Q: The target is a DUF3572 domain-containing protein from Jannaschia, possibly just one domain of it: MKQDDAEVIALNALAWIAGADLLDTFQSSTGVDRDTIRQAAQDPELLGAVLDFVMMDDDWVQGVCRAQSLRHETFLAARAALPGGQSPHWT

The starting minibinder is: EEEEEEEEEDEELEERIERQIDYVEEMYERLERVLARRAAEARSSGNDDDDLADIIEVILFAIELLLALKERYEIILERVRERRRRRARQ

A model of the two together, with the target as the first chain:
Amino acid sequence: MKQDDAEVIALNALAWIAGADLLDTFQSSTGVDRDTIRQAAQDPELLGAVLDFVMMDDDWVQGVCRAQSLRHETFLAARAALPGGQSPHWT
Amino acid sequence: EEEEEEEEEDEELEERIERQIDYVEEMYERLERVLARRAAEARSSGNDDDDLADIIEVILFAIELLLALKERYEIILERVRERRRRRARQ
Repeated sequence: MKQDDAEVIALNALAWIAGADLLDTFQSSTGVDRDTIRQAAQDPELLGAVLDFVMMDDDWVQGVCRAQSLRHETFLAARAALPGGQSPHWT
Repeated sequence: EEEEEEEEEDEELEERIERQIDYVEEMYERLERVLARRAAEARSSGNDDDDLADIIEVILFAIELLLALKERYEIILERVRERRRRRARQ
């Protein structure tokens, strides 16, 4: 998966969160403030955290995937392509 | 043959980005309608305290974020279009 594809998928998920009125929940779950959320579109680590947040609830994953016409495996591949999705030192 | 596969991938990515810009614009318009309705309800009911201000602030933040996402989409879209133009000149 190209990096551009993964970034677009994560940006779409963040747009879904904003339209679904989940921004307060995202902020509470992740501990990021609103200034940091404003910068999220420009920060691949935060885009990875967006996908991690969505994966906390199967209904949210279904909502994001339905909105983008994505298969679940494509969504997971996007997470793996962003910072924090691959951990070569995971022992 | 590899250039044909890369061009097909870039064409699909460009189309995906264009669809997402439309999605963000639709969400933006929906949030503006909600904001206008909430403001009208506050003036009619006289409920103008912190609860209403908090709701309006959340909606305004979501609108601001959607506009920032649209700007990012447009940057990536131009990058893809430029890549496709460069390939077409070779």

Where do they meet?

A: On a mostly helical surface. The binder's first helix lies against target Asp5, Val8 and Asn12. Its second covers a nonpolar patch including Leu11, Leu14, Ala15, Leu23 and Ile37, bordered by Arg34 and Arg38. All structures and binding effects here are model predictions, with no assay behind them.

Q: Binder Tyr73 touches and hydrogen-bonds with target Leu11 and Asn12. What does leucine in its place do?

A: Predicted affinity is higher, making this variant the parent, the design that mutations build on. Leu73 rests against Val8 and Leu11, while binder Tyr23 reaches Asn12 and Gln20 reaches target Val8 and Gln68. Removing the bulky ring may let the first helix settle closer.

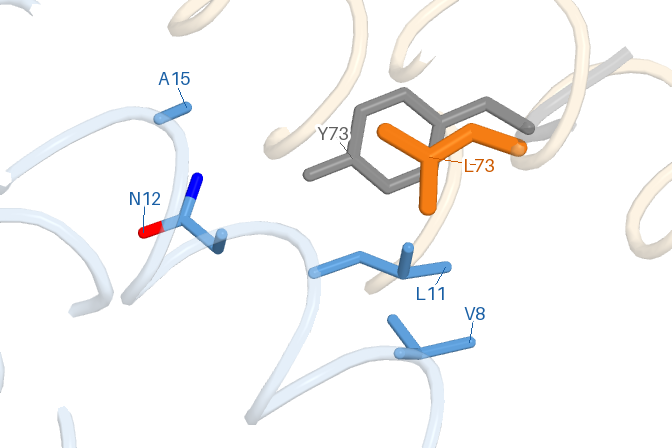
Leucine (orange) in place of Tyr73 (gray), with target Val8, Leu11, Asn12 and Ala15 (blue). In every panel, a dashed line is a polar contact in that particular model; the text follows the consensus of the predictions, so the two can differ.

Q: What about phenylalanine in place of both Glu6, which has no steady target contact, and Leu69, which touches target Leu14 and Ala15?

A: Predicted affinity is lower. The model cannot place this binder confidently, so its contacts are uncertain and neither mutation can be singled out.

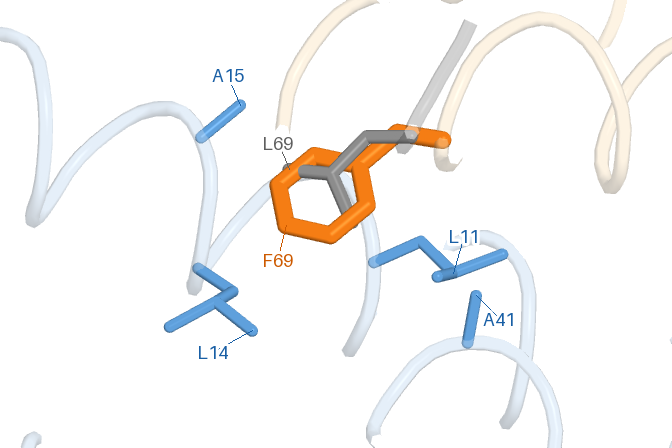
Phenylalanine in place of Leu69, with target Leu11, Leu14, Ala15 and Ala41.

Q: And tyrosine in place of Met27, which lies against target Gly19?

A: That lowers predicted affinity. The ring adds Ala15 and Trp16, while binder Tyr23 leaves Asn12 to hydrogen-bond with the target's Ala67 backbone. Displacing that neighbor may cost more than the ring gains.

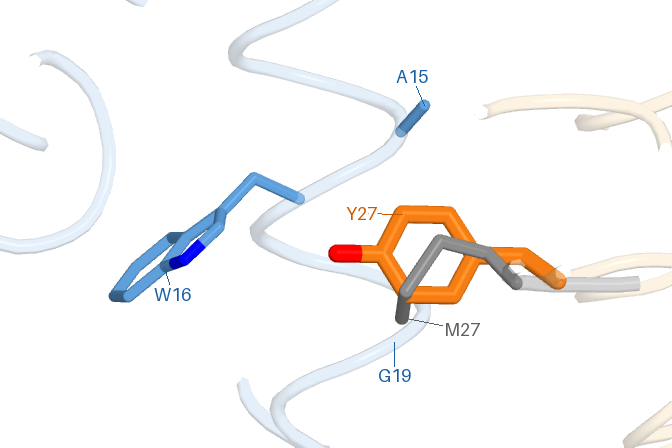
Tyrosine in place of Met27, with target Ala15, Trp16 and Gly19.

Q: Binder Ala68 makes no steady target contact. What if leucine takes its place?

A: Predicted affinity is higher, and Leu68 joins the parent. It reaches target Arg38, probably using the arginine's hydrocarbon stem as a nonpolar surface that alanine is too short to touch.

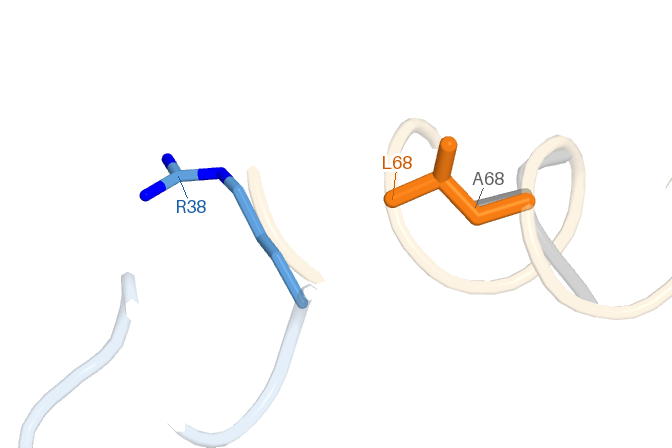
Leucine in place of Ala68, with target Arg38.

Q: Binder Glu64 lies along that arginine and forms a salt bridge with it. How does methionine fare there?

A: Its predicted affinity is lower. Met64 still touches Arg38 but is uncharged, so the missing salt bridge is the likely cost.

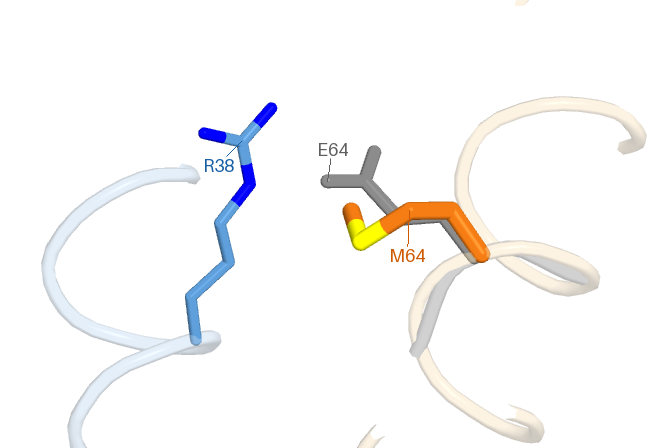
Methionine in place of Glu64, with target Arg38.

Q: What about threonine in place of Ile76, which sits against target Val8?

A: The variant has lower predicted affinity. Shorter and more polar, threonine only grazes Val8. Binder Tyr23 picks up Trp16, but apparently this cannot offset the lost nonpolar contact.

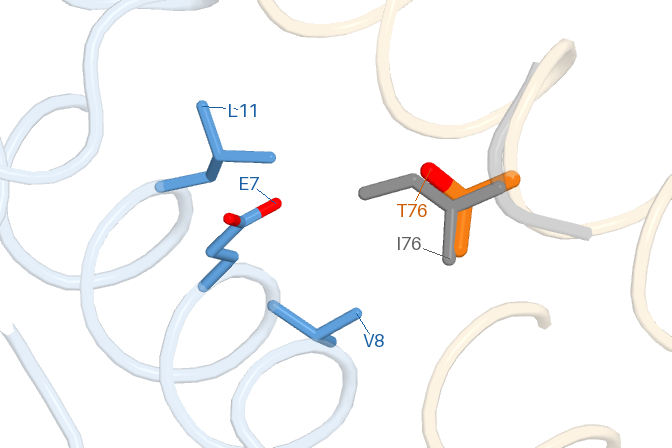
Threonine in place of Ile76, with target Glu7, Val8 and Leu11.

Q: And valine in place of Ala62, which meets target Ala18?

A: Predicted affinity is about the same, so the parent stays. Valine also meets Ala18, and its extra carbons find no new partner.

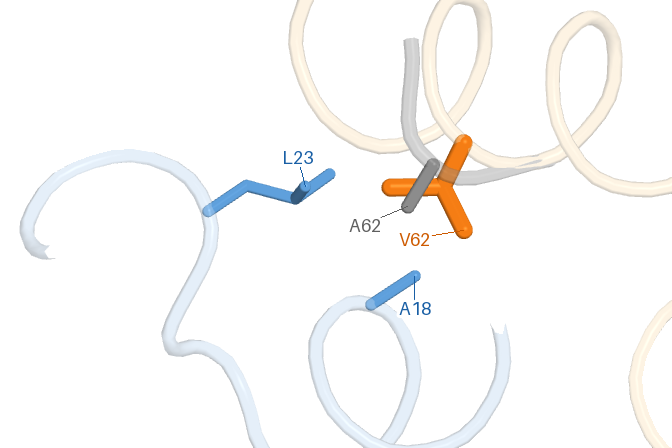
Valine in place of Ala62, with target Ala18 and Leu23.

Q: Binder Gln20 touches target Val8, Asn12 and Gln68, and Phe61 sits among Leu23, Arg34, Ile37 and Arg38. What happens with phenylalanine in place of Gln20 and tyrosine in place of Phe61?

A: Predicted affinity is far lower. Both keep their neighbors, and Tyr61 adds a hydrogen bond to the Arg34 backbone. A ring among polar residues or a hydroxyl among nonpolar ones could be responsible; this variant cannot separate them.

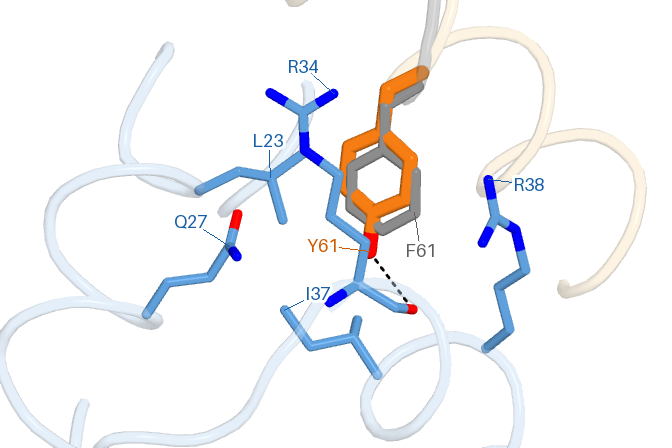
Tyrosine in place of Phe61, with target Leu23, Gln27, Arg34, Ile37 and Arg38.

Q: What does tyrosine do in place of Glu64, the salt-bridge partner of target Arg38?

A: It gives far lower predicted affinity. Aromatic rings can stack on arginine, and this one does touch Arg38, but that seems a poor substitute for opposite charge.

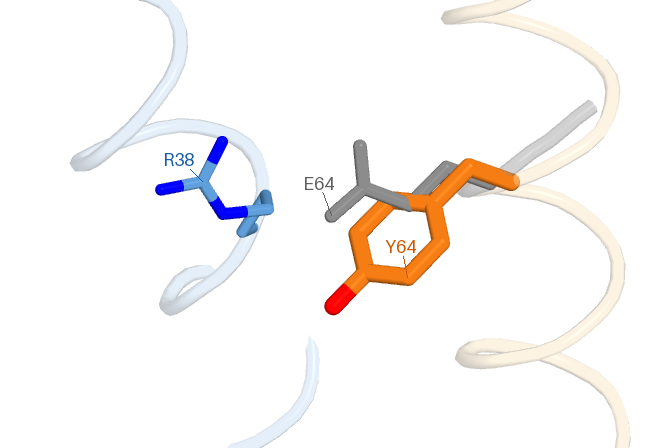
Tyrosine in place of Glu64, with target Arg38.

Q: And tryptophan in place of that same Glu64, beside Arg38?

A: Again predicted affinity is far lower. Trp64 touches Arg38 without a salt bridge, and binder Leu69 loses contact with target Ala41. Both rings fare worse than methionine, suggesting that bulk compounds the loss of charge.

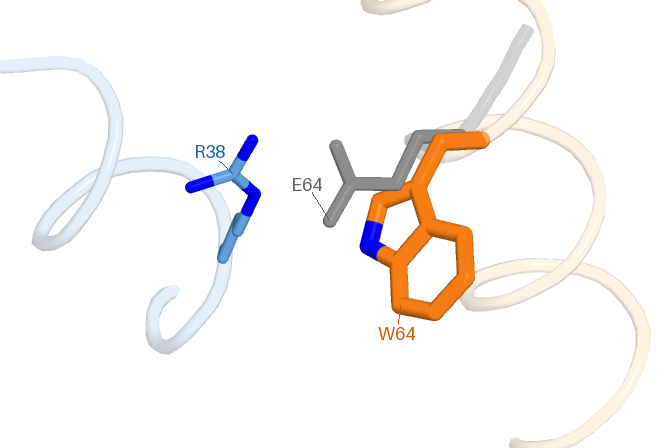
Tryptophan in place of Glu64, with target Arg38.

Q: Binder Val58 only brushes target Asp21, Asp24 and Arg34. What about arginine in its place?

A: With arginine, predicted affinity is higher, and the mutation is carried forward. Its long, positive side chain forms salt bridges with Asp21 and Asp24, probably exploiting an acidic patch that valine leaves unused.

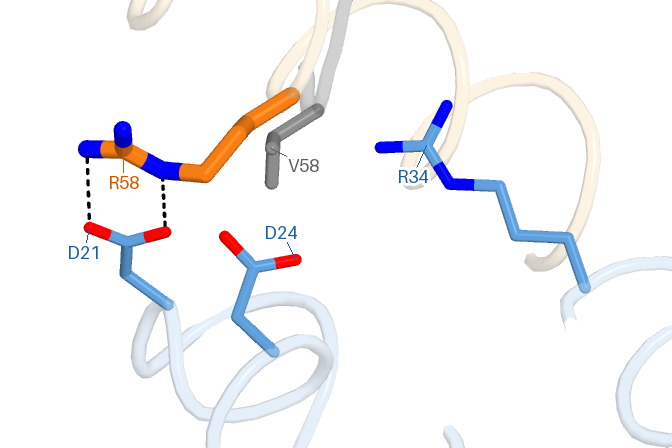
Arginine in place of Val58, with target Asp21, Asp24 and Arg34.

Q: What if serine goes in place of Ala62, against target Ala18?

A: Predicted affinity hardly moves, and alanine stays. Serine only skims Ala18 and Leu23. Taken with valine, this suggests a position that tolerates small residues and contributes little.

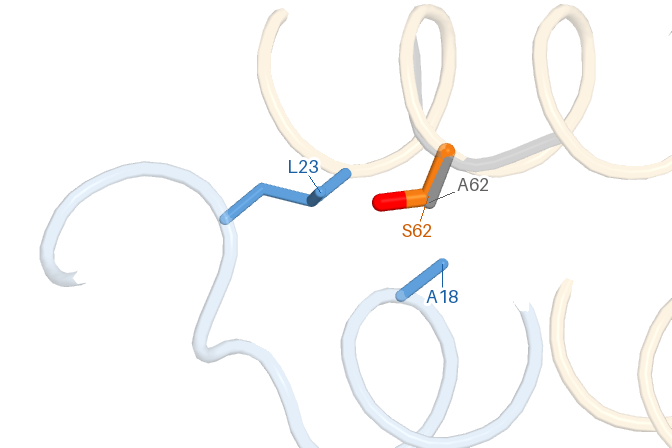
Serine in place of Ala62, with target Ala18 and Leu23.

Q: Binder Leu69 touches target Leu14, Ala15 and Ala41, while Arg72 touches Leu11 and hydrogen-bonds to the Ala41 backbone. What about phenylalanine in place of Leu69 with methionine in place of Arg72?

A: Together they make predicted affinity far lower. Phe69 trades Ala41 for Leu11, and Met72 lacks the hydrogen bond. Binder Leu65 shifts from Leu14 to Arg38, and Leu73 loses Leu11. Crowding, the lost bond or both may be at fault.

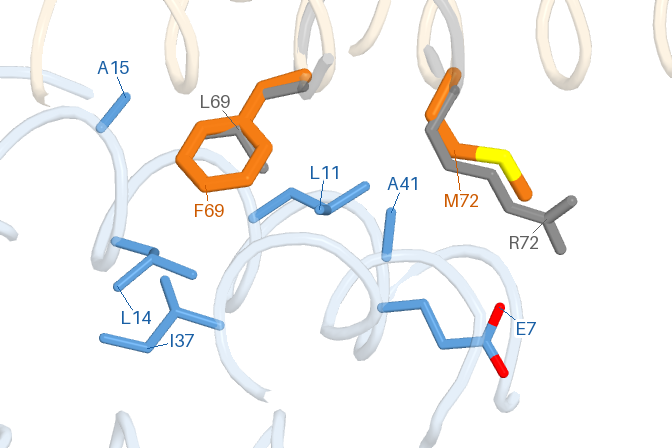
Phenylalanine in place of Leu69 and methionine in place of Arg72, with target Leu11, Leu14, Ala15 and Ala41.

Q: And phenylalanine in place of Arg58, which pairs with target Asp21 and Asp24?

A: Predicted affinity is far lower. The ring lies against Leu23, Asp24 and Arg34, and contacts shift along the binder's first helix. The salt bridges are gone, supporting the idea that charge matters here.

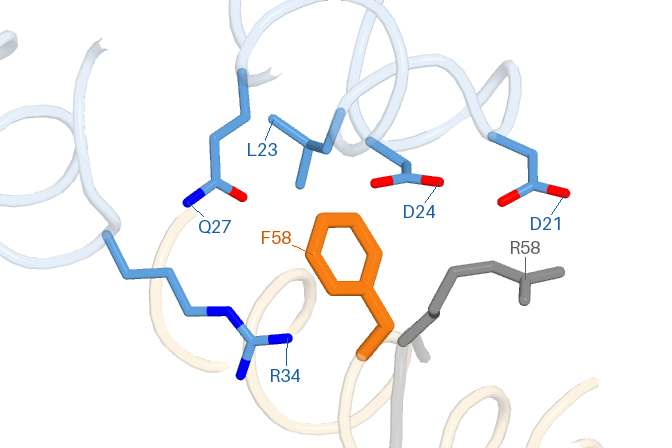
Phenylalanine in place of Arg58, with target Asp21, Leu23, Asp24 and Arg34.

Q: What does tyrosine alone do in place of Phe61, among target Leu23, Arg34, Ile37 and Arg38?

A: It lowers predicted affinity, despite keeping those neighbors and hydrogen-bonding to the Arg34 backbone. That bond may not repay the cost of taking the hydroxyl out of water. The larger drop alongside Phe20 hints that Phe20 also hurts, though the parents differ.

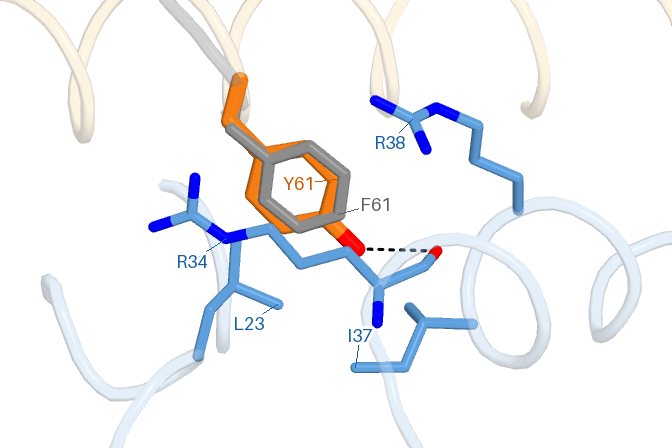
Tyrosine in place of Phe61, with target Leu23, Arg34, Ile37 and Arg38.

Q: And phenylalanine alone in place of Leu69, which contacts target Leu14, Ala15 and Ala41?

A: Predicted affinity is far lower. The ring adds Leu11, but binder Leu65 again leaves Leu14 for Arg38. Phenylalanine seems too large for this spot, and could by itself explain the drops in both paired variants containing it.

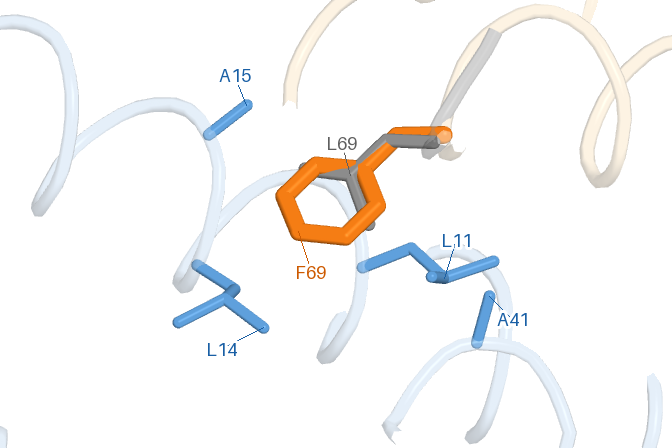
Phenylalanine in place of Leu69, with target Leu11, Leu14, Ala15 and Ala41.

Q: What about glutamate in place of Leu73, which rests on target Val8 and Leu11?

A: There is little change in predicted affinity, and leucine stays. Glu73 keeps Leu11 but loses Val8. Since a charged residue does about as well, leucine's advantage over tyrosine probably owes more to losing the ring than to being nonpolar.

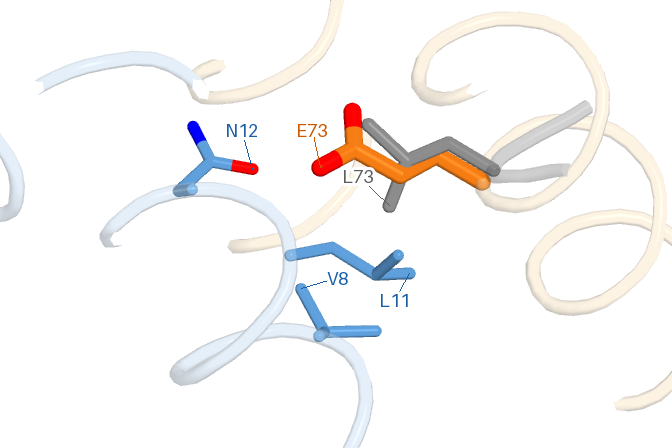
Glutamate in place of Leu73, with target Val8, Leu11 and Asn12.

Q: Binder Gln20 hydrogen-bonds to target Asn12 and Gln68, and Leu65 touches Leu14, Leu23 and Ile37. What about threonine in place of Gln20 with isoleucine in place of Leu65?

A: Predicted affinity is higher, and both enter the parent. Thr20 keeps the bond to Asn12 but gives up Gln68, while Ile65 keeps leucine's neighbors and adds Arg38. On the first helix, Leu13, Arg16 and Tyr23 gain contacts, though Met27 loses Gly19. The helices may seat better, but neither mutation can be credited alone.

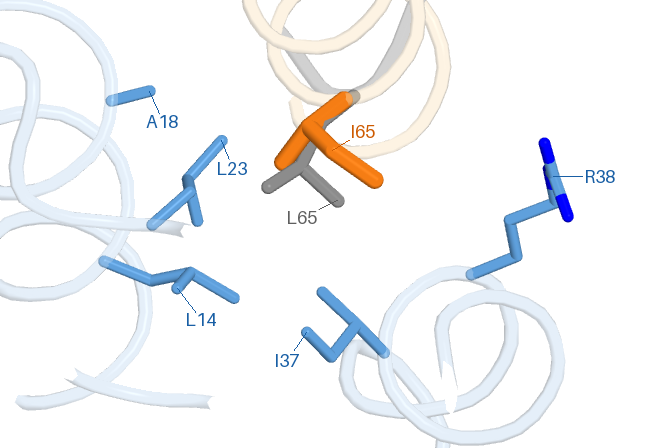
Isoleucine in place of Leu65, with target Leu14, Ala18, Leu23, Ile37 and Arg38.

Q: Which design is best overall?

A: That variant, carrying Thr20, Arg58, Ile65, Leu68 and Leu73. Its predicted affinity is far higher than the starting design's, and its interface is modelled confidently.

Its sequence is: EEEEEEEEEDEELEERIERTIDYVEEMYERLERVLARRAAEARSSGNDDDDLADIIERILFAIEILLLLKERLEIILERVRERRRRRARQ

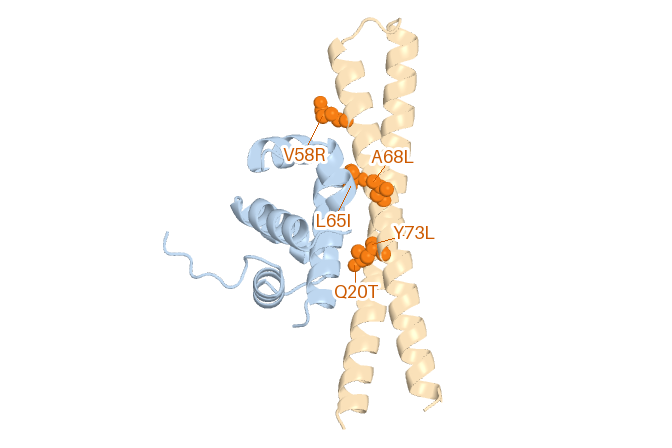
The final complex, with the target pale blue, the binder pale orange and side chains that differ from the start as orange spheres.

Q: What does this target want from a binder?

A: The predictions favor a snug nonpolar center: phenylalanine at binder position 61, an aliphatic residue at 65 and leucine at 69, covering target Leu14, Ala15, Leu23 and Ile37. Leu68 adds contact with Arg38, and isoleucine suits position 76 better than threonine.

Around that center they favor complementary charge, with Arg58 facing target Asp21 and Asp24, and Glu64 facing Arg38. Position 20 appears to suit a polar side chain that hydrogen-bonds to Asn12. Position 62 accepts small residues, and 73 takes leucine or glutamate.

They disfavor removing the charges at 58 and 64, adding a hydroxyl to Phe61, and the aromatic rings tried at 27, 69 and 73, even where these offer extra contacts or hydrogen bonds.